Nanobody design against a Chryseobacterium RNase A-like domain

The target was an RNase A-like domain-containing protein from an unclassified Chryseobacterium.

Target sequence: MATSVTPAPAEASTFTNEAVAESVIRSTIRSNRTAIKSWLKGSNSVDNLVLEYNGVNNIGRGIMRNTGIINELNNARIVLKSNGSGNYFILTAFPK

Starting nanobody, numbered sequentially along the chain: QVQLQESGGGLVQPGGSLRLSCAASGSTSSIDTMGWYRQDPGKGRELVALIIRDGNAAYAGSVKGRFTISRDNAKNTVYLEMSSLKPEDTAVYYCNAGRKIDDDSDEEFWGQGTQVTVSS

In silico complex, binder last:
């Protein structure tokens, strides 16, 4: 039985398909429009912006690295990187 | 309809610490994003830090490791813990809050600013 004394094991995850990934990303960006606009007002080097998607339907699956147990996942994390010129790109996105 | 009130600015020596607070009042239930910007006279406003409702934060590289932003959603208040202050941190610090009105529009609010001066 694993304890919670250490950080949770790394989990590899994937979206169900590209269409689901695009929909989750678009929804997440739309829901966080104010944060993205505020973050882009930074004219200097700023941190990546981490956004959370919280859903009720399955959008992907994860595999626990240590055990191989497969979990259905409803949530996602989207990480944006600023290019320093008022624009951004998606650095990574994954179910969680 | 949202008012932002900053406090906590002042004069400190290099290496010192300050804690800025910004309380939001009025129609605050839909505020998504709060943050801090700073401005020297004659220059544009520079993002210092922002925090979204879920607690995720982003920092300017010039302050990362020295400043910490946090928010208390129950009080609609954002804080900036500033440590290891340098003369370069001298500026007027402005609280900022943003909310979504609909899919195509949002609203932004600014405080009046609080002066931080780091000088011997």

All structures and outcomes are computer predictions, based on a model's assessment of the interface rather than on measurements.

1. Ala58His ranked far lower than the starting design, which remained the template. The small CDR2 alanine had lain in light contact with target Trp39, Asp47, Asn48 and Leu49. With histidine, the binder could not be placed reliably, suggesting too little room for a ring.

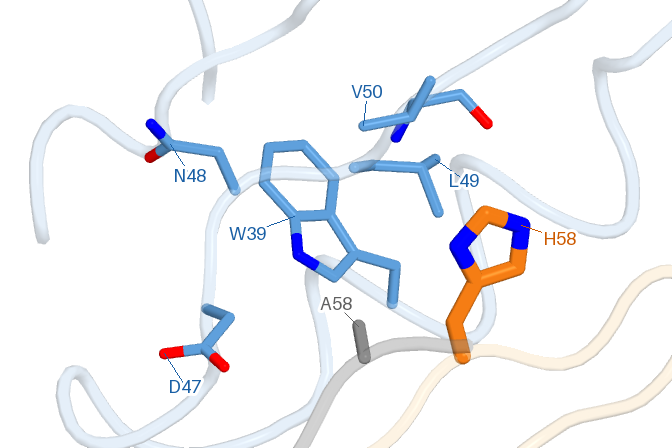
Ala58His near target Trp39, Asp47, Asn48 and Leu49, with the old side chain gray, the new one orange and target residues blue. These views use one predicted model apiece and draw its polar contacts as dashes; the discussion ignores those that don't recur across predictions.

2. Thr33Met+Asp103Asn ranked far lower and was dropped. In CDR1, Thr33 had hydrogen-bonded to target Thr34 and the Ala35 backbone, while CDR3's Asp103 lay against target Arg30 and made a backbone hydrogen bond to Arg33. No dependable complex emerged. Methionine may have crowded the helix, or the lost charge may have mattered.

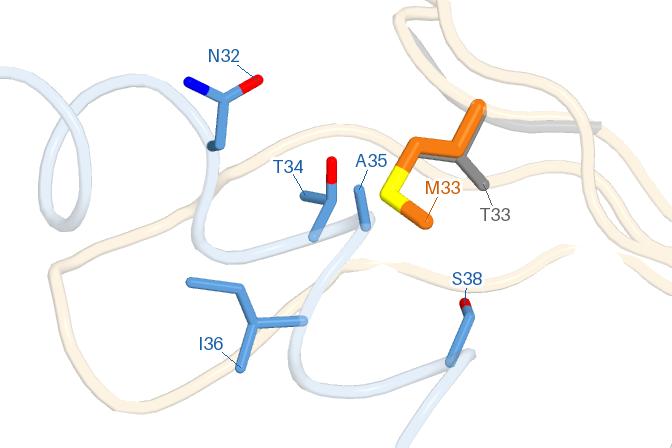
Thr33Met, overlaid on the template's pose, near target Thr34, Ala35 and Ser38.

3. Asp54Ser+Gly98Ala ranked higher and became the template. Serine removed a CDR2 negative charge beside target Glu52, plausibly easing repulsion. Ala98 in CDR3 brushed target Ser38 as well as Thr34. Binder Asp32 and Thr33 lost their hydrogen bonds to the helix, while Leu47 gained contacts with target Asn44 and Val46. Neither replacement was tested alone.

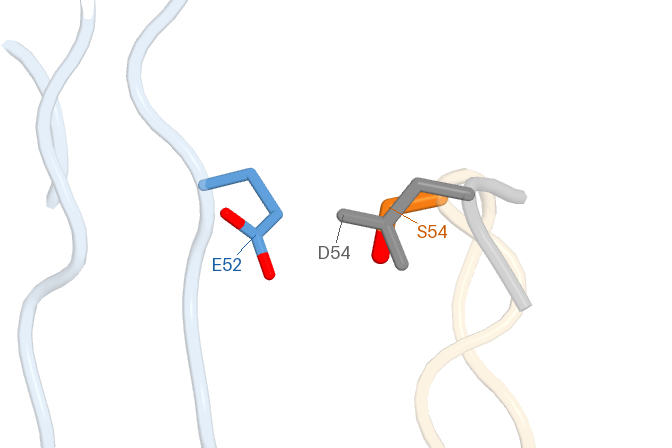
Asp54Ser beside target Glu52.

4. With Asn56Ile+Asp102Glu, the design ranked far lower and was discarded. CDR2's Asn56 had hydrogen-bonded to the target strand at Glu52 and the Val50 backbone, and CDR3's Asp102 had made a backbone hydrogen bond to target Arg33. The new pose was uncertain. Isoleucine cannot reproduce the amide's bonds, a likely cost, although Glu102 may have contributed.

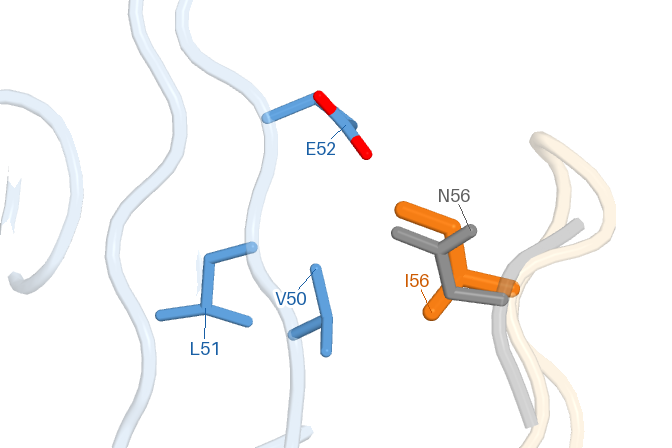
Asn56Ile, overlaid on the template's pose, near target Val50, Leu51 and Glu52.

5. Asp103Glu ranked about level with the template and was not kept. This CDR3 position retained its hydrogen bond to target Arg33, made through the binder's backbone and so not needing a particular side chain.

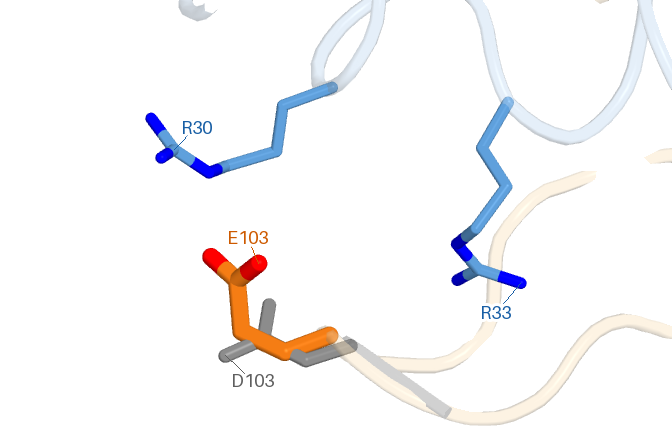
Asp103Glu near target Arg30 and Arg33.

6. Arg99Val ranked higher, giving a new template. Both side chains only grazed target Thr34. Binder Asp32 gained a hydrogen bond to the target's Ala35 backbone, while framework residues lost bonds to target Ser38 and Asn44. These contacts did not clearly explain the gain; removing a positive charge from CDR3, which faced a basic helix, may have helped.

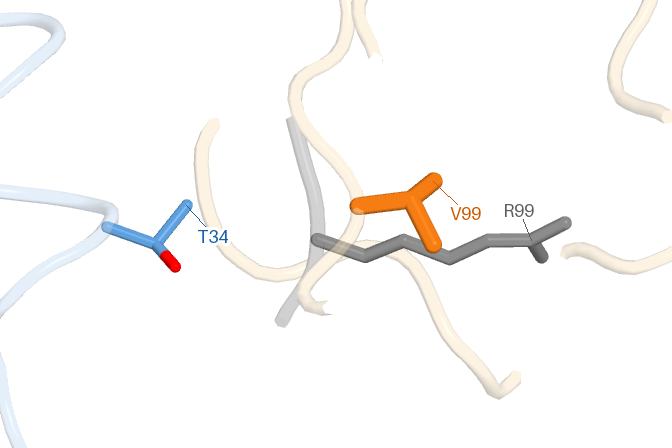
Arg99Val beside target Thr34.

7. Thr33Gly+Ile52Leu ranked lower, so the template stood. Glycine gave up most of the contact with target Ala35, and leucine in CDR2 kept target Leu49 but also lost Ala35. Binder Asp32 lost its helix contacts too. Thinner packing around Ala35 probably outweighed gains elsewhere, such as binder Leu47 against target Trp39.

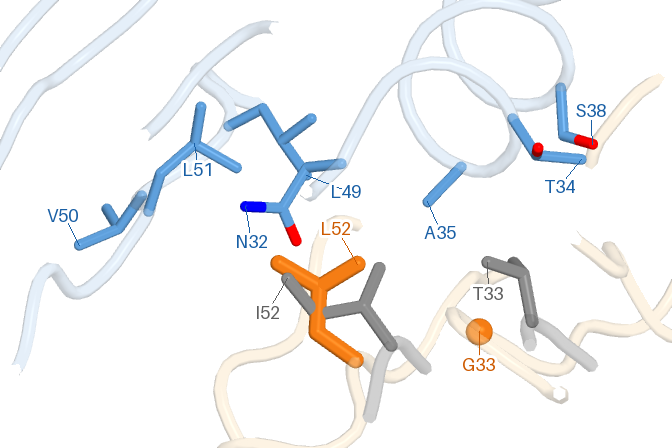
Thr33Gly+Ile52Leu around target Thr34, Ala35 and Leu49.

8. Ser105Glu+Asp106Gln left the ranking essentially unchanged and was not adopted. In CDR3, Gln106 gave up salt bridges to target Arg33 and Lys37 but still rested against Thr34 and Lys37. Glu105 lightly touched target Lys37, to which binder Asp104 gained a backbone hydrogen bond. The salt bridges seemed dispensable, unless these changes compensated.

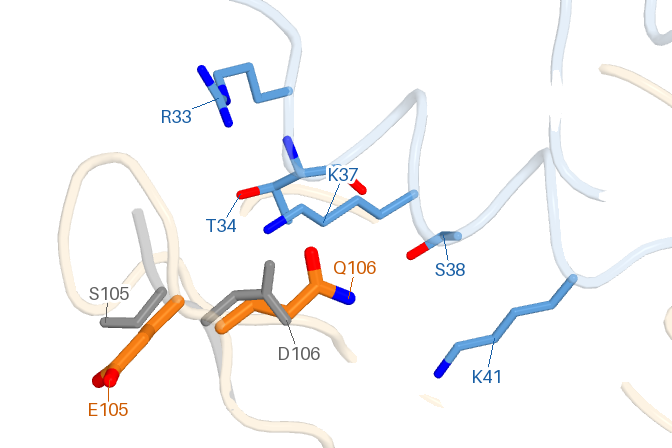
Ser105Glu+Asp106Gln near target Arg33, Thr34 and Lys37.

9. Tyr59His+Asp106Phe also ranked alongside the template, which was retained. His59 in CDR2 preserved both hydrogen bonds to target Asp47, as expected for bonds from the binder's backbone. Phe106 lost the salt bridges but still lay against target Thr34 and Lys37.

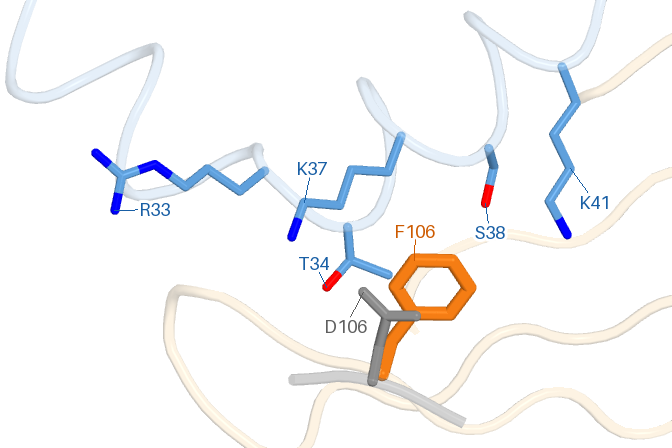
Asp106Phe near target Arg33, Thr34 and Lys37.

10. Ile52Met ranked lower and was set aside. Methionine kept isoleucine's contacts with target Ala35 and Leu49 and reached Leu51 as well, so lost contacts did not explain the result. The stiffer, beta-branched isoleucine may have fitted better between helix and strand.

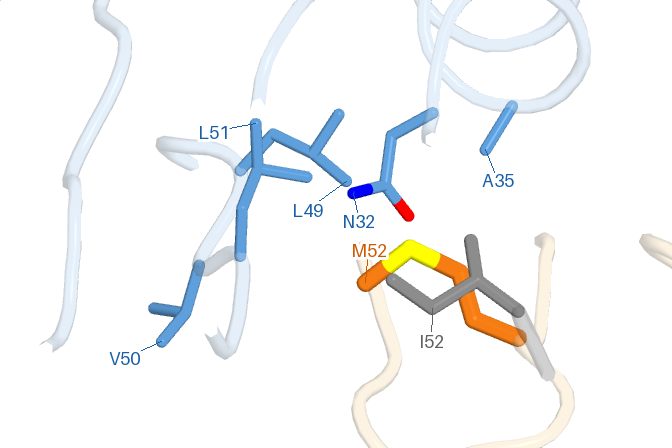
Ile52Met among target Ala35, Leu49 and Leu51.

11. The CDR1 pair Asp32Lys+Thr33Ser ranked lower and was not carried forward. Asp32 had touched target Thr34 and hydrogen-bonded to the Ala35 backbone; in the altered pose, lysine had no lasting contact. Serine lost threonine's packing against Ala35 and only skimmed Thr34. Either the reversed charge or the missing methyl group could have been responsible.

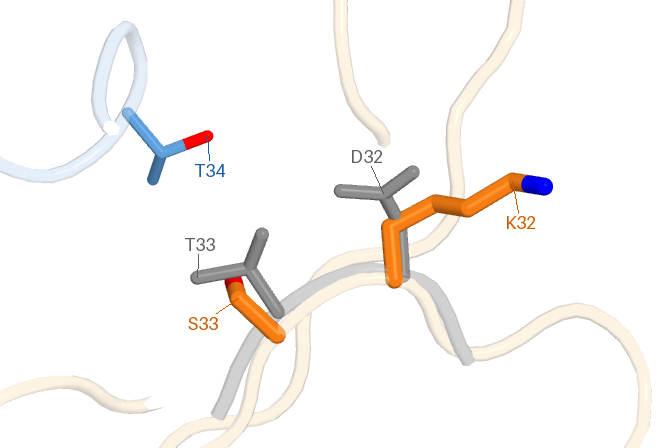
Asp32Lys+Thr33Ser near target Thr34, with the old binder overlaid on the variant's pose.

12. Leu50Asn ranked far below the template and was dropped. The CDR2 leucine had rested on target Trp39, whereas asparagine lay against Ala35 in a different pose. A polar amide was probably a poor substitute for a hydrophobic contact with the tryptophan ring.

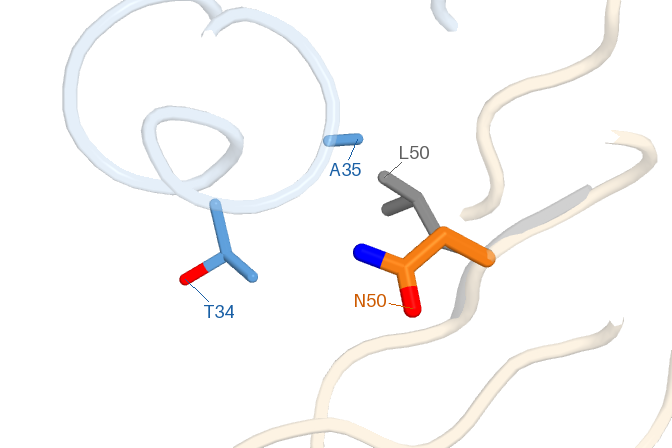
Leu50Asn near target Thr34 and Ala35, with the old binder overlaid on the variant's pose.

13. Asp103Arg made no real difference to the ranking, and the template stayed. The backbone hydrogen bond to target Arg33 gave way to a glancing contact. Tolerance of a charge reversal suggested that this position contributed little in this template.

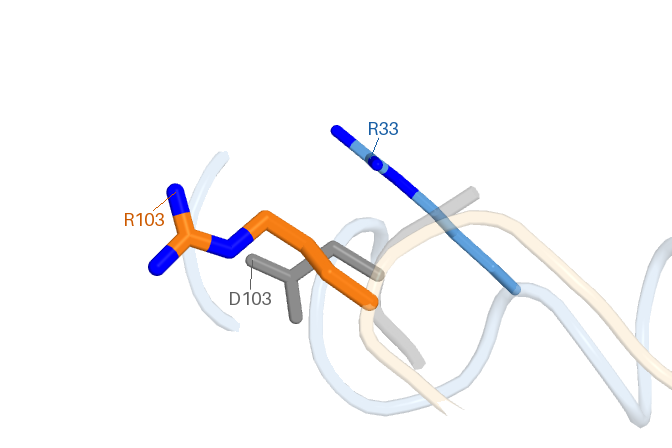
Asp103Arg beside target Arg33.

14. Ser54Lys+Asp104Pro ranked far lower and was discarded. The old residues had made only slight contact with target Glu52 and Arg33, respectively, yet the variant had no reliable placement. Those contacts offered little explanation. Lysine's charge should have suited Glu52, but its length, or proline's constraint on the CDR3 backbone, may have interfered.

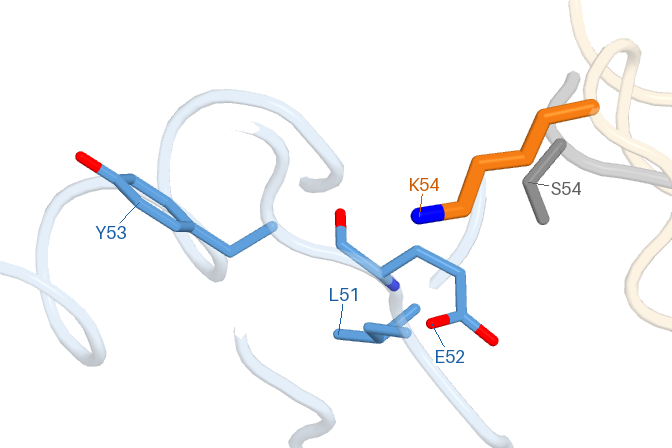
Ser54Lys, overlaid on the template's pose, near target Leu51, Glu52 and Tyr53.

15. For Asp32Gly+Ile52Ser, the ranking was far lower, and the template was kept. The pose changed, and neither small residue held a stable contact. Stripping side chains from both CDR1 and CDR2 presumably removed too much of the surface meeting target Thr34, Ala35 and Leu49.

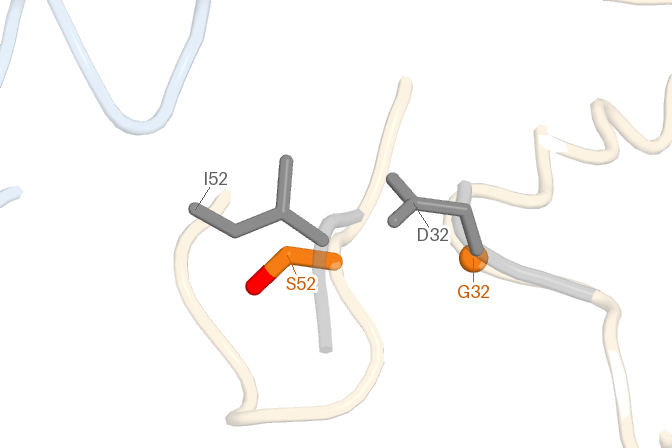
Asp32Gly+Ile52Ser, with the old binder overlaid on the variant's pose and no target residue near enough to draw.

16. Asp102Leu+Glu108Ala ranked far lower and was not kept. Asp102's backbone hydrogen bond to target Arg33 and Glu108's salt bridge to Lys41 both disappeared as the binder took another pose. Losing two CDR3 acids facing a basic helix was a plausible cause, though their effects were not separated.

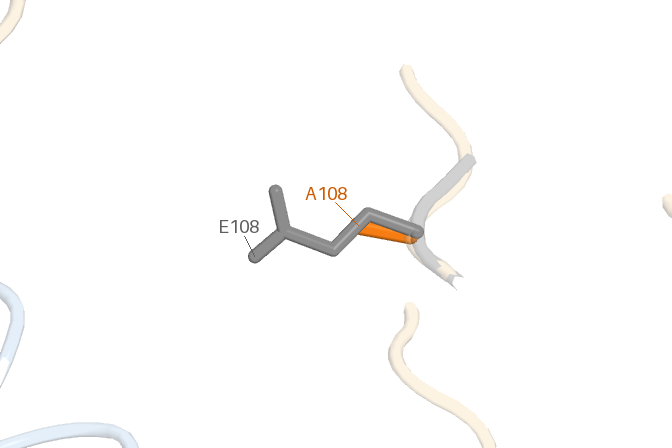
Glu108Ala, with the old binder overlaid on the variant's pose and no target residue near enough to draw.

17. Asp106Phe alone ranked on a par with the template and was not adopted. Phenylalanine again kept the packing against target Thr34 and Lys37 without the salt bridges. This suggested that charge was optional here, and that Tyr59His had been roughly neutral in design 9.

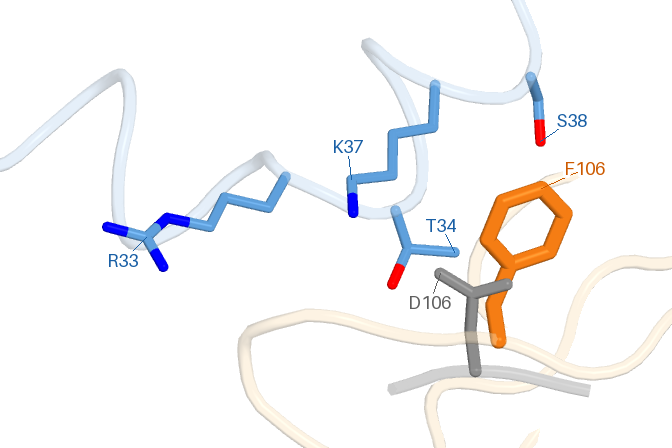
Asp106Phe near target Arg33, Thr34, Lys37 and Ser38.

18. Thr33Val+Asp103Glu ranked higher and was carried forward. Valine, similar in shape to threonine but nonpolar, extended the packing from target Ala35 to Thr34 and Ser38. Glu103 kept its backbone bond to target Arg33 and added a salt bridge to Arg30, while binder Asp32 lost its hydrogen bond. Asp103Glu had been neutral in design 5, which pointed toward valine, but that was on an earlier template and both may have contributed.

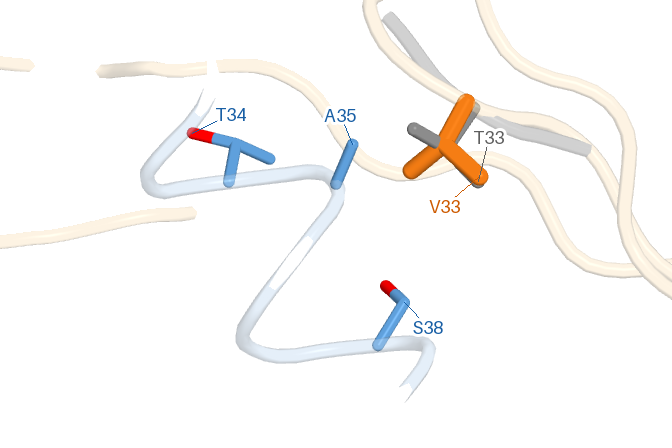
Thr33Val against target Thr34, Ala35 and Ser38.

Design 18 was the best overall, combining Thr33Val+Asp54Ser+Gly98Ala+Arg99Val+Asp103Glu. It ranked far higher than the starting design, with a confidently predicted interface.

Final sequence: QVQLQESGGGLVQPGGSLRLSCAASGSTSSIDVMGWYRQDPGKGRELVALIIRSGNAAYAGSVKGRFTISRDNAKNTVYLEMSSLKPEDTAVYYCNAAVKIDEDSDEEFWGQGTQVTVSS

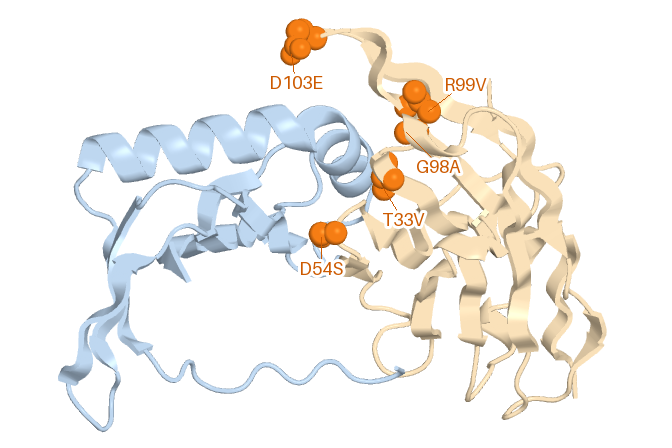
The final complex, with the target pale blue, the binder pale orange and side chains that differ from the start as orange spheres.

The predictions favored a closely fitted, largely nonpolar center: binder Val33 against the target helix, Ile52 between target Ala35 and Leu49, Leu50 on target Trp39, and a small alanine at binder position 58. Along the target's strand and loop, they favored binder Asn56 bonding to Val50 and Glu52, with a small neutral serine at binder position 54. Backbone bonds from binder residues 59 and 61 met target Asp47 and Ser45, and binder Lys64 paired with Asp47.

Facing the target's basic helix, the predictions favored an acidic CDR3, with Glu108 reaching target Lys41 and valine rather than arginine at binder position 99. Binder positions 103 and 106 formed salt bridges but tolerated other chemistry. The clearest changes to avoid were histidine at 58, asparagine at 50 and methionine at 52. Paired replacements also argued, less directly, against shrinking 33 or 52, enlarging 33 to methionine, replacing Asp32 or Asn56, combining Lys54 with Pro104, and removing the acids at 102 and 108 together.